# Editing a minibinder against a Streptosporangiaceae regulatory protein

The surface this binder covers is made of beta strands and an extended stretch at the target's N-terminus. Much of it is hydrophobic, with aromatic rings and several charged side chains among the aliphatic ones. The target is a regulatory protein from Streptosporangiaceae, and the binder is a helical miniprotein of 64 residues.

Target sequence: MRTIPIPVDVSMLRISCAKAPRPRLVSKETGEIKRDRDGNPIYEVTLLVEDEAGRMELVKVYVTPEPQIAPGDEVVPVGLAASIWEQAGRWGIAYRARSIIPAGSAGAGVG

Starting binder sequence: SEKYSRLFRILFNKFKRQGDLENAQRFYRQMQFLSSQSNPEIKREFKPLLDRMKADVAEEEAAQ

The two are predicted to dock like this:
């Protein structure tokens, strides 16, 4: 069953990179990398999301191309959306972003 | 009119039929979080469902 992606409003969230970007794998045994329809490797990033009530969540986000972020960076996911999947009594929420950029790195190119 | 919330309602009813209070509570918490991070239109769409889920969970807890 396919769900319509739900846009996530990040304007009231504090978000940081918890785990470095890594390629999303099709198989851990072969190391085969999952790719989008254009052949680009899909990356998985673990983000620490703090909501306005101060609750923290670790959220896995899929993104392509590889985001230029590191653990500890405060970040802004662009076009973040959530989809729900269900199969045989199992369910989960998949998050995807068009990009993830560092909140404070806009001037990094000069230094 | 239930563009976003229909599938959540279907999933909640499915988990409720399974009789697993812990799974229903977990699903309610995750839906509540996602709704709180959604735009006002989507929040309004989810509100009746979240109210029903809250009542169902409270009823199950009271029944012990």
């Amino acid at each position: 069953m396919r769900t319509i992606p739900i846009p996530v409003d990040v304007s009231m969230l504090r978000i940081s990179c918890a785990k470095a970007p890594r390629p999303r794998l099709v198989s851990k045994e072969t190391g085969e990398i999952k790719r989008d329809r254009d052949g680009n490797p899909i990356y998985e990033v673990t983000l620490l999301v703090e909501d306005e009530a101060g609750r923290m969540e670790l959220v896995k986000v899929y993104v392509t191309p590889e985001p230029q972020i590191a653990p500890g960076d405060e970040v802004v996911p662009v076009g973040l959306a959530a989809s729900i999947w269900e199969q045989a009594g199992r369910w989960g929420i998949a998050y995807r972003a068009r990009s993830i950029i560092p909140a404070g790195s806009a001037g990094a190119g000069v230094g | 009119s239930e563009k976003y919330s229909r599938l959540f309602r279907i999933l909640f009813n499915k988990f409720k039929r399974q009789g697993d209070l812990e799974n229903a509570q977990r699903f309610y918490r995750q839906m509540q979080f996602l709704s709180s991070q959604s735009n006002p239109e989507i929040k309004r769409e989810f509100k009746p469902l979240l109210d029903r889920m809250k009542a169902d969970v409270a009823e199950e807890e009271a029944a012990q």

All structures and binding outcomes here are computed, and none is measured in an assay. Each step edits the reference, meaning the best design so far, and is judged against it.

1. The binder's Ser38 sits in a loop, just brushing the target's Ile6 and Pro7. Does Ser38Val impair binding? No, predicted binding improves greatly, and this variant becomes the reference. Valine makes only light contact with the same pair and with target Asp9. Elsewhere, binder Tyr4, Phe8 and Phe27 gain contacts, while Gln30 and Leu34 lose some. A branched, nonpolar side chain may help seat the binder, though the local contacts hardly explain so large a gain.

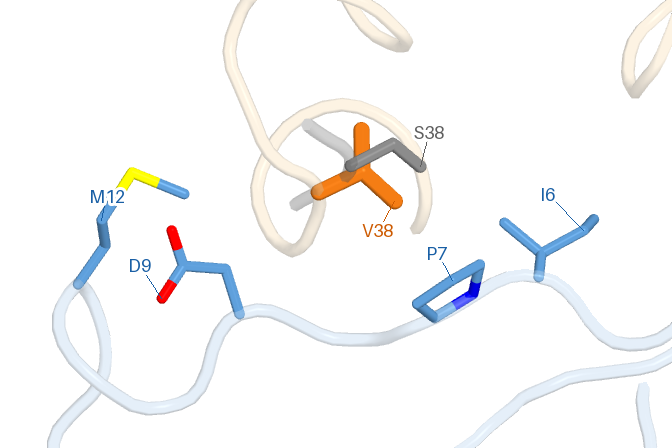
Ser38Val beside target Ile6, Pro7, Asp9 and Met12, with the old side chain in gray, the new one in orange and target residues in blue. In every panel, a dashed line is a polar contact in that particular model; only those that persist from model to model count as bonds in the text.

2. Tyr4, in the binder's opening loop, lies against target Ile4, Ile6 and Pro7. Would Tyr4Ala tighten or loosen the grip on the target? Loosen it greatly, the prediction says, so tyrosine stays. The variant cannot be placed on the target reliably. Alanine's methyl group is probably too small to cover this hydrophobic stretch.

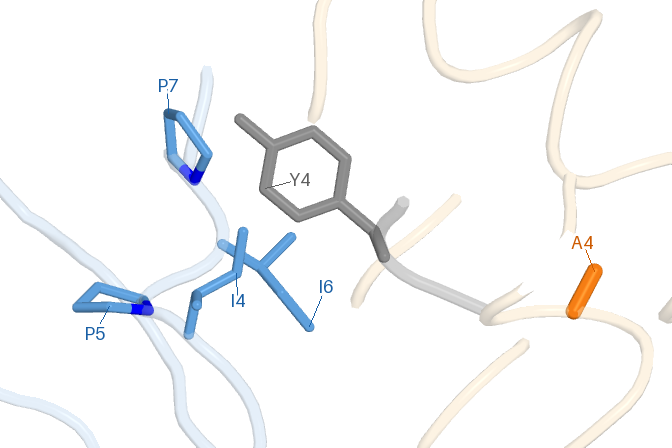
Tyr4Ala laid onto the reference's pose, with target Ile4, Pro5, Ile6 and Pro7.

3. Early in the binder's first helix, Leu7 contacts target Met1, Arg2, Thr3 and Ile84. Is Leu7Pro an improvement or a regression? A predicted improvement, and it is carried forward. Proline keeps only Met1 and Thr3, but binder Tyr4, Leu11 and Phe33 now reach target Pro5, Trp91 and Val59, respectively. Helices often tolerate proline near their start, and its rigid ring may favor a backbone shape that fits better.

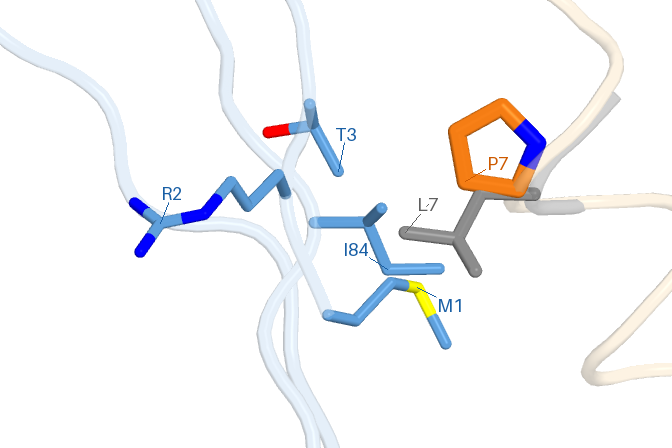
Leu7Pro with target Met1, Arg2, Thr3 and Ile84.

4. Phe33, on the binder's second helix, rests on target Val49, Arg55, Glu57 and Val59. Is Phe33Gly predicted to improve on the reference? No, it is a setback, and the edit is dropped. Glycine has no lasting contact with the target, and binder Arg29 and Ser36 lose their hydrogen bonds to target Arg55 and Asp51. Removing the ring likely uncovers the valines, and glycine may also weaken the helix.

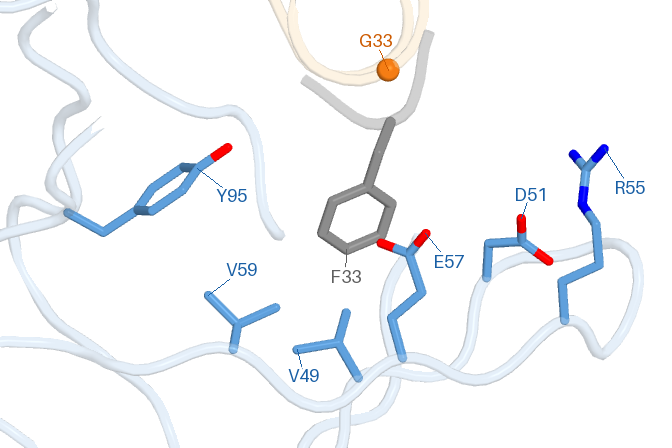
Phe33Gly with target Val49, Asp51, Arg55, Glu57, Val59 and Tyr95.

5. This step pairs Phe33Lys, at the same patch, with Ile42Trp in the binder's third helix, where isoleucine touches target Ile6 and Pro7. Would the binder bind better or worse after both edits? Far worse, by prediction, and neither is kept. No dependable bound structure emerges. Lysine may suit the valines poorly, or tryptophan may be too bulky, but the two effects cannot be separated.

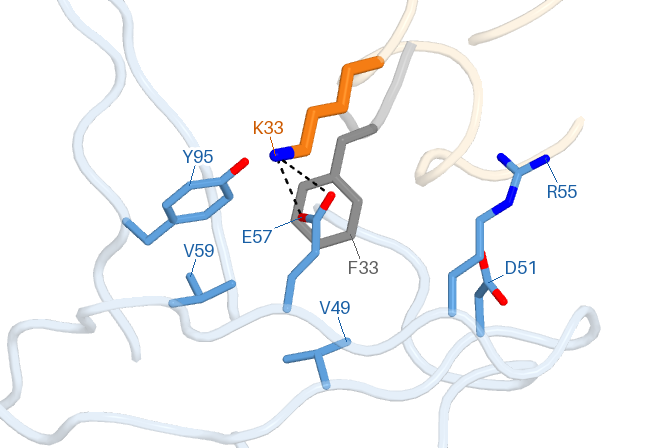
Phe33Lys with target Val49, Asp51, Arg55, Glu57, Val59 and Tyr95.

6. In the reference, binder Tyr4 now spans target Ile4, Pro5, Ile6 and Pro7. Does Tyr4Glu impair binding? Yes, predicted binding is badly impaired, and the reference stands. Glutamate only grazes Ile6, and binder Gln37 loses its hydrogen bond to target Tyr95. Together with the alanine result, this suggests that the site needs a broad, largely nonpolar surface, which neither replacement offers.

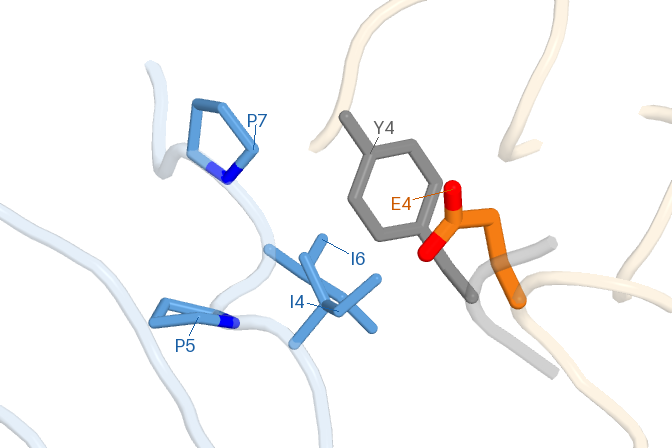
Tyr4Glu with target Ile4, Pro5, Ile6 and Pro7.

7. Arg26, in the binder's second helix, leans on target Trp91. Would Arg26Glu tighten or loosen the grip? Likely neither, according to the prediction, so arginine remains. Glutamate leans on the same ring. Since reversing the charge changes little, the contact may rely on the methylene groups that both side chains have.

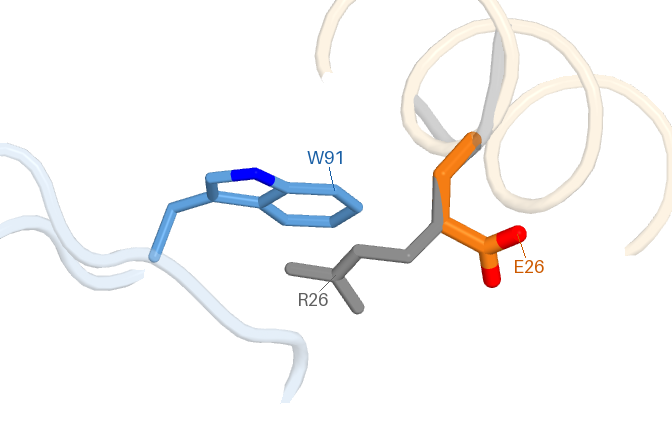
Arg26Glu with target Trp91.

8. Near the end of that helix, binder Gln37 touches target Leu13, hydrogen bonds to Tyr95 and shares a backbone hydrogen bond with Asp9. Is Gln37Trp an improvement or a regression? Neither; it is predicted to perform on par and is not adopted. Tryptophan keeps the backbone bond and spreads over target Leu13, Val49, Glu57, Val59 and Tyr95. Meanwhile binder Phe33 loses target Val49 and Arg55, so the new ring may largely be taking over surface that was already covered.

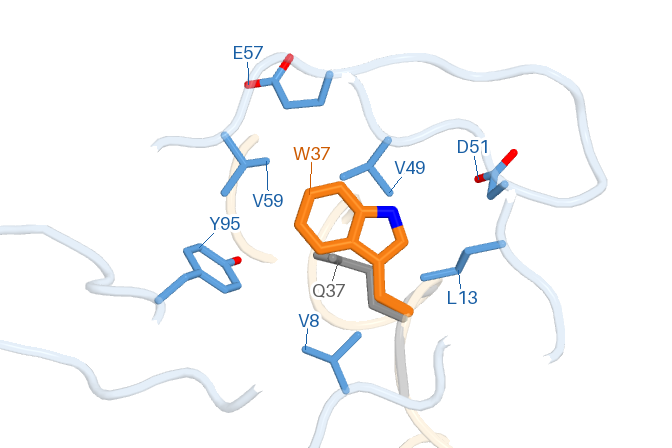
Gln37Trp with target Val8, Leu13, Val49, Asp51, Glu57, Val59 and Tyr95.

9. Binder Leu34, also in the second helix, is in faint contact with target Ile6, Ala82, Ile93 and Tyr95. Is Leu34Trp predicted to improve on the reference? No, it falls far behind, and leucine stays. The variant's position on the target is uncertain. Light contact need not mean spare room, and the large indole probably does not fit.

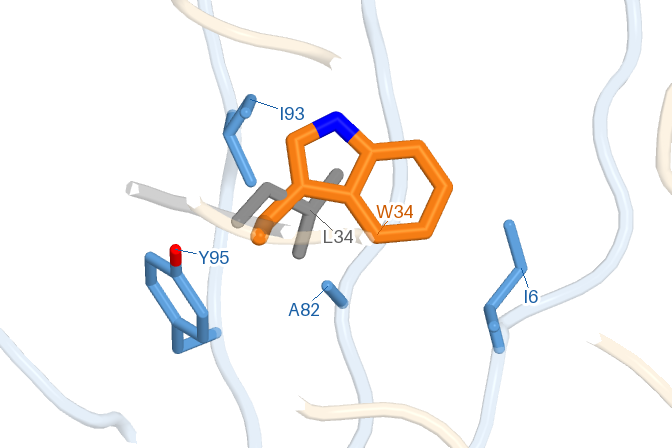
Leu34Trp with target Ile6, Ala82, Ile93 and Tyr95.

10. Phe27Leu and Gln37Ile come together in the binder's second helix. Phe27 lies against target Ile84 and Trp91, while Gln37 engages target Asp9, Leu13 and Tyr95. Would the binder bind better or worse? Better, by prediction, and both edits enter the reference. Leu27 keeps only Trp91. Ile37 gives up the Tyr95 hydrogen bond, retains Leu13 and the Asp9 backbone bond, and adds target Val8. Binder Pro7, Phe8 and Ile10 also gain target Ile84, Ile93 and Met1, respectively. Better hydrophobic packing is a plausible cause, but neither edit can take the credit alone.

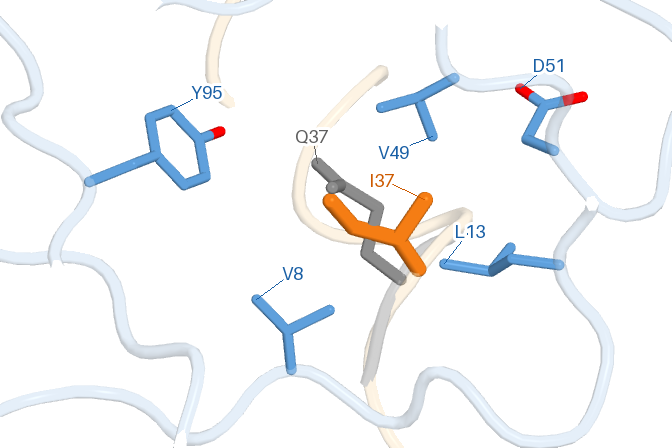
Gln37Ile with target Val8, Leu13, Val49, Asp51 and Tyr95.

11. Binder Leu34 now nestles against target Ile6, Ala82 and Tyr95. Does Leu34Phe impair binding? Yes, modelled binding is weaker, so the edit is set aside. Phenylalanine has the same partners, while binder Tyr4 loses target Pro5 and other contacts shift. As with tryptophan, bulk is the likely problem: the smaller ring can be accommodated, but perhaps only by nudging the binder out of place.

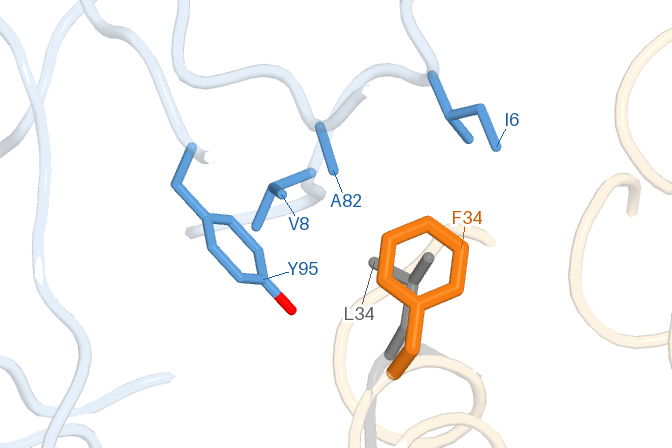
Leu34Phe with target Ile6, Val8, Ala82 and Tyr95.

12. Lys43, in the binder's third helix, makes no consistent contact with the target. Would Lys43Arg tighten or loosen the grip? Neither is expected, and the reference is unchanged. Arginine finds no regular partner either, which is probably why trading one positive side chain for another matters so little.

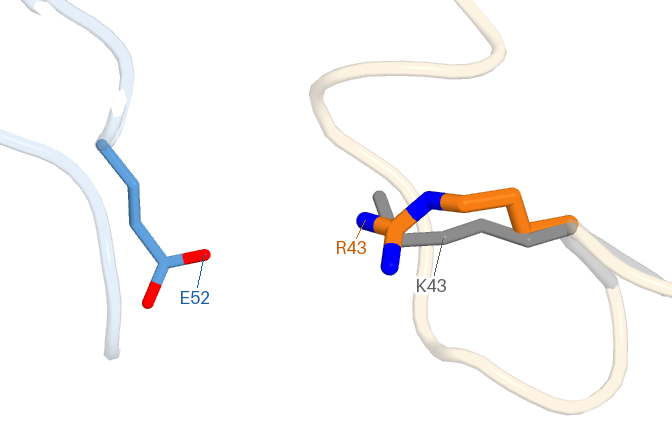
Lys43Arg with target Glu52.

13. Gln30, midway along the binder's second helix, touches target Trp91. Is Gln30Arg an improvement or a regression? Neither; computed binding is about level, and glutamine stays. Arginine holds the same contact, while binder Ile10 slips off target Met1. Either long polar side chain seems able to lie beside the tryptophan.

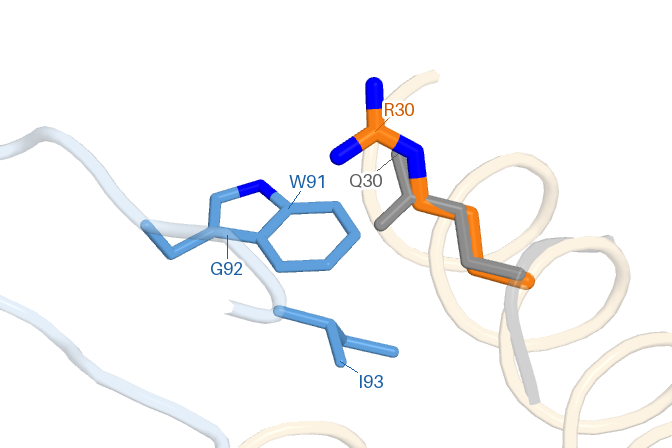
Gln30Arg with target Trp91, Gly92 and Ile93.

14. Lys43Asn removes the charge from binder Lys43, which has no stable partner on the target. Is this variant predicted to be an improvement? No, it is roughly equal and is not kept. Asparagine also stays out of regular contact, suggesting that neither length nor positive charge matters much here.

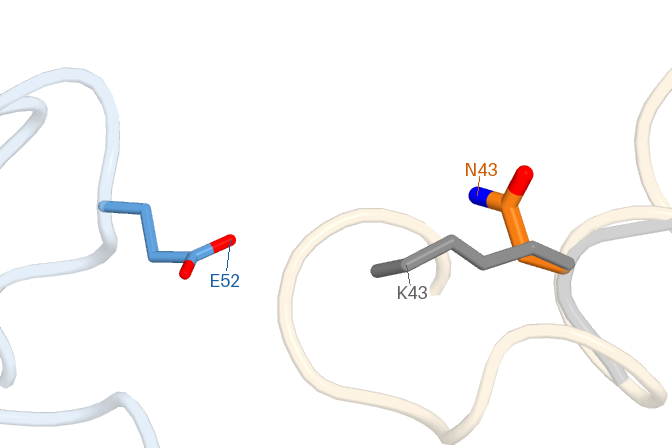
Lys43Asn with target Glu52.

15. Binder Ile37 sits against target Val8 and Leu13, with its backbone bonded to Asp9. Would the binder bind better or worse after Ile37Lys? Worse, the prediction indicates, so isoleucine remains. Lysine keeps Leu13 and the backbone bond and forms a salt bridge with target Glu57, but loses Val8. Binder Phe33 also loses target Val49, and binder Ser36 its hydrogen bond to target Asp51. The salt bridge apparently does not repay the lost packing and the cost of placing a charge among nonpolar groups.

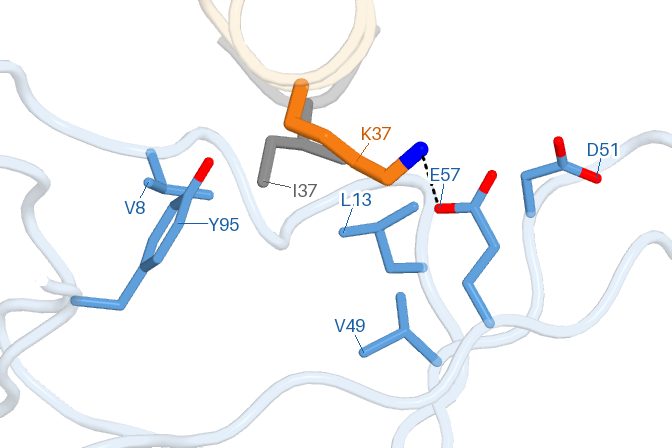
Ile37Lys with target Val8, Leu13, Val49, Asp51, Glu57 and Tyr95.

16. Phe8, in the binder's first helix, contacts target Ile6, Ile84 and Ile93. Does Phe8Ala impair binding? No; predicted binding is left about intact, and the reference keeps phenylalanine. Alanine only skims Ile84, and binder Leu11 trades target Ile84 for Met1. The contacts do not explain why losing this ring costs so little.

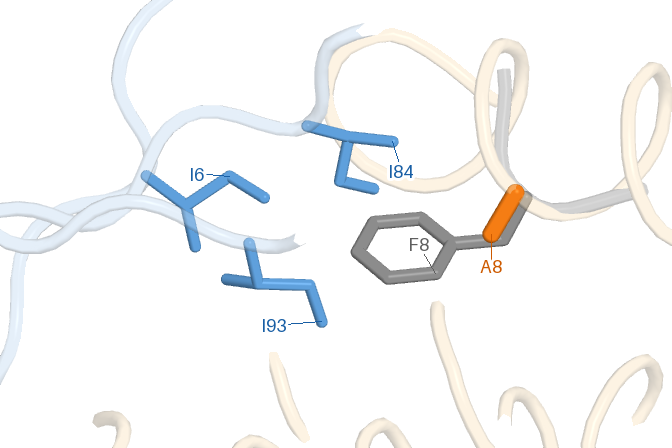
Phe8Ala with target Ile6, Ile84 and Ile93.

17. Ser36, in the binder's second helix, touches target Asp51 and hydrogen bonds to it. Would Ser36Asp tighten or loosen the grip? Likely neither, by prediction, and serine stays. Aspartate brings its negative charge close to that of Asp51 but also forms a salt bridge with target Arg55. The repulsion and attraction may roughly cancel.

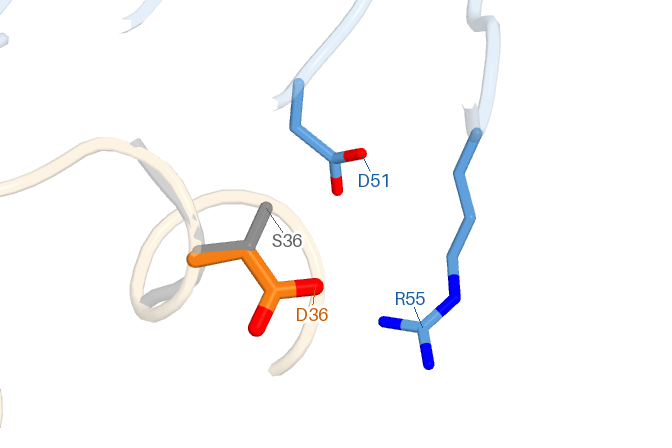
Ser36Asp with target Asp51 and Arg55.

The best design of the series is the reference set in step 10. It carries Leu7Pro, Phe27Leu, Gln37Ile and Ser38Val, has a confidently modelled interface, and is predicted to bind far better than the start.

Its sequence: SEKYSRPFRILFNKFKRQGDLENAQRLYRQMQFLSSIVNPEIKREFKPLLDRMKADVAEEEAAQ

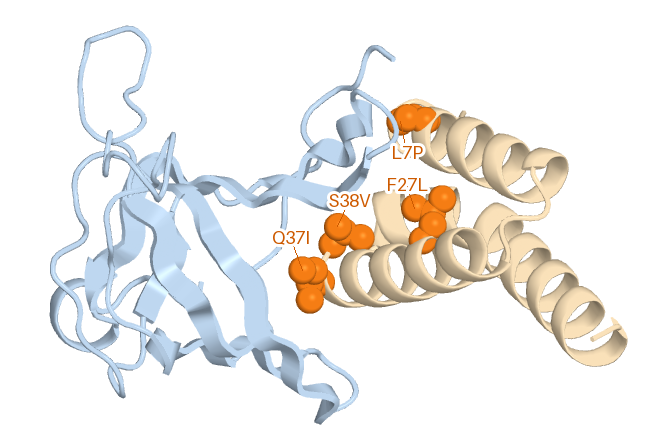
The whole final complex, with the target in pale blue, the binder in pale orange and the side chains that differ from the start as orange spheres.

Against this target, the predictions favor hydrophobic side chains of well-matched size. On the binder, that means a broad ring such as Tyr4 along target Ile4 to Pro7, Phe33 over target Val49 and Val59, and a medium aliphatic residue such as Leu34 against target Ile6, Ala82 and Tyr95. They also favor valine at binder position 38, proline at 7, and Leu27 paired with Ile37, which covers target Val8 and Leu13 while its backbone bonds to Asp9.

Binder positions 26 and 30, beside target Trp91, tolerate the replacements tried, as do 8, 36 and 43. The predictions argue against a tiny or acidic side chain at position 4, glycine at 33, aromatic bulk at 34, and the pairing of Lys33 with Trp42. They also disfavor lysine at 37, even though it gains a salt bridge.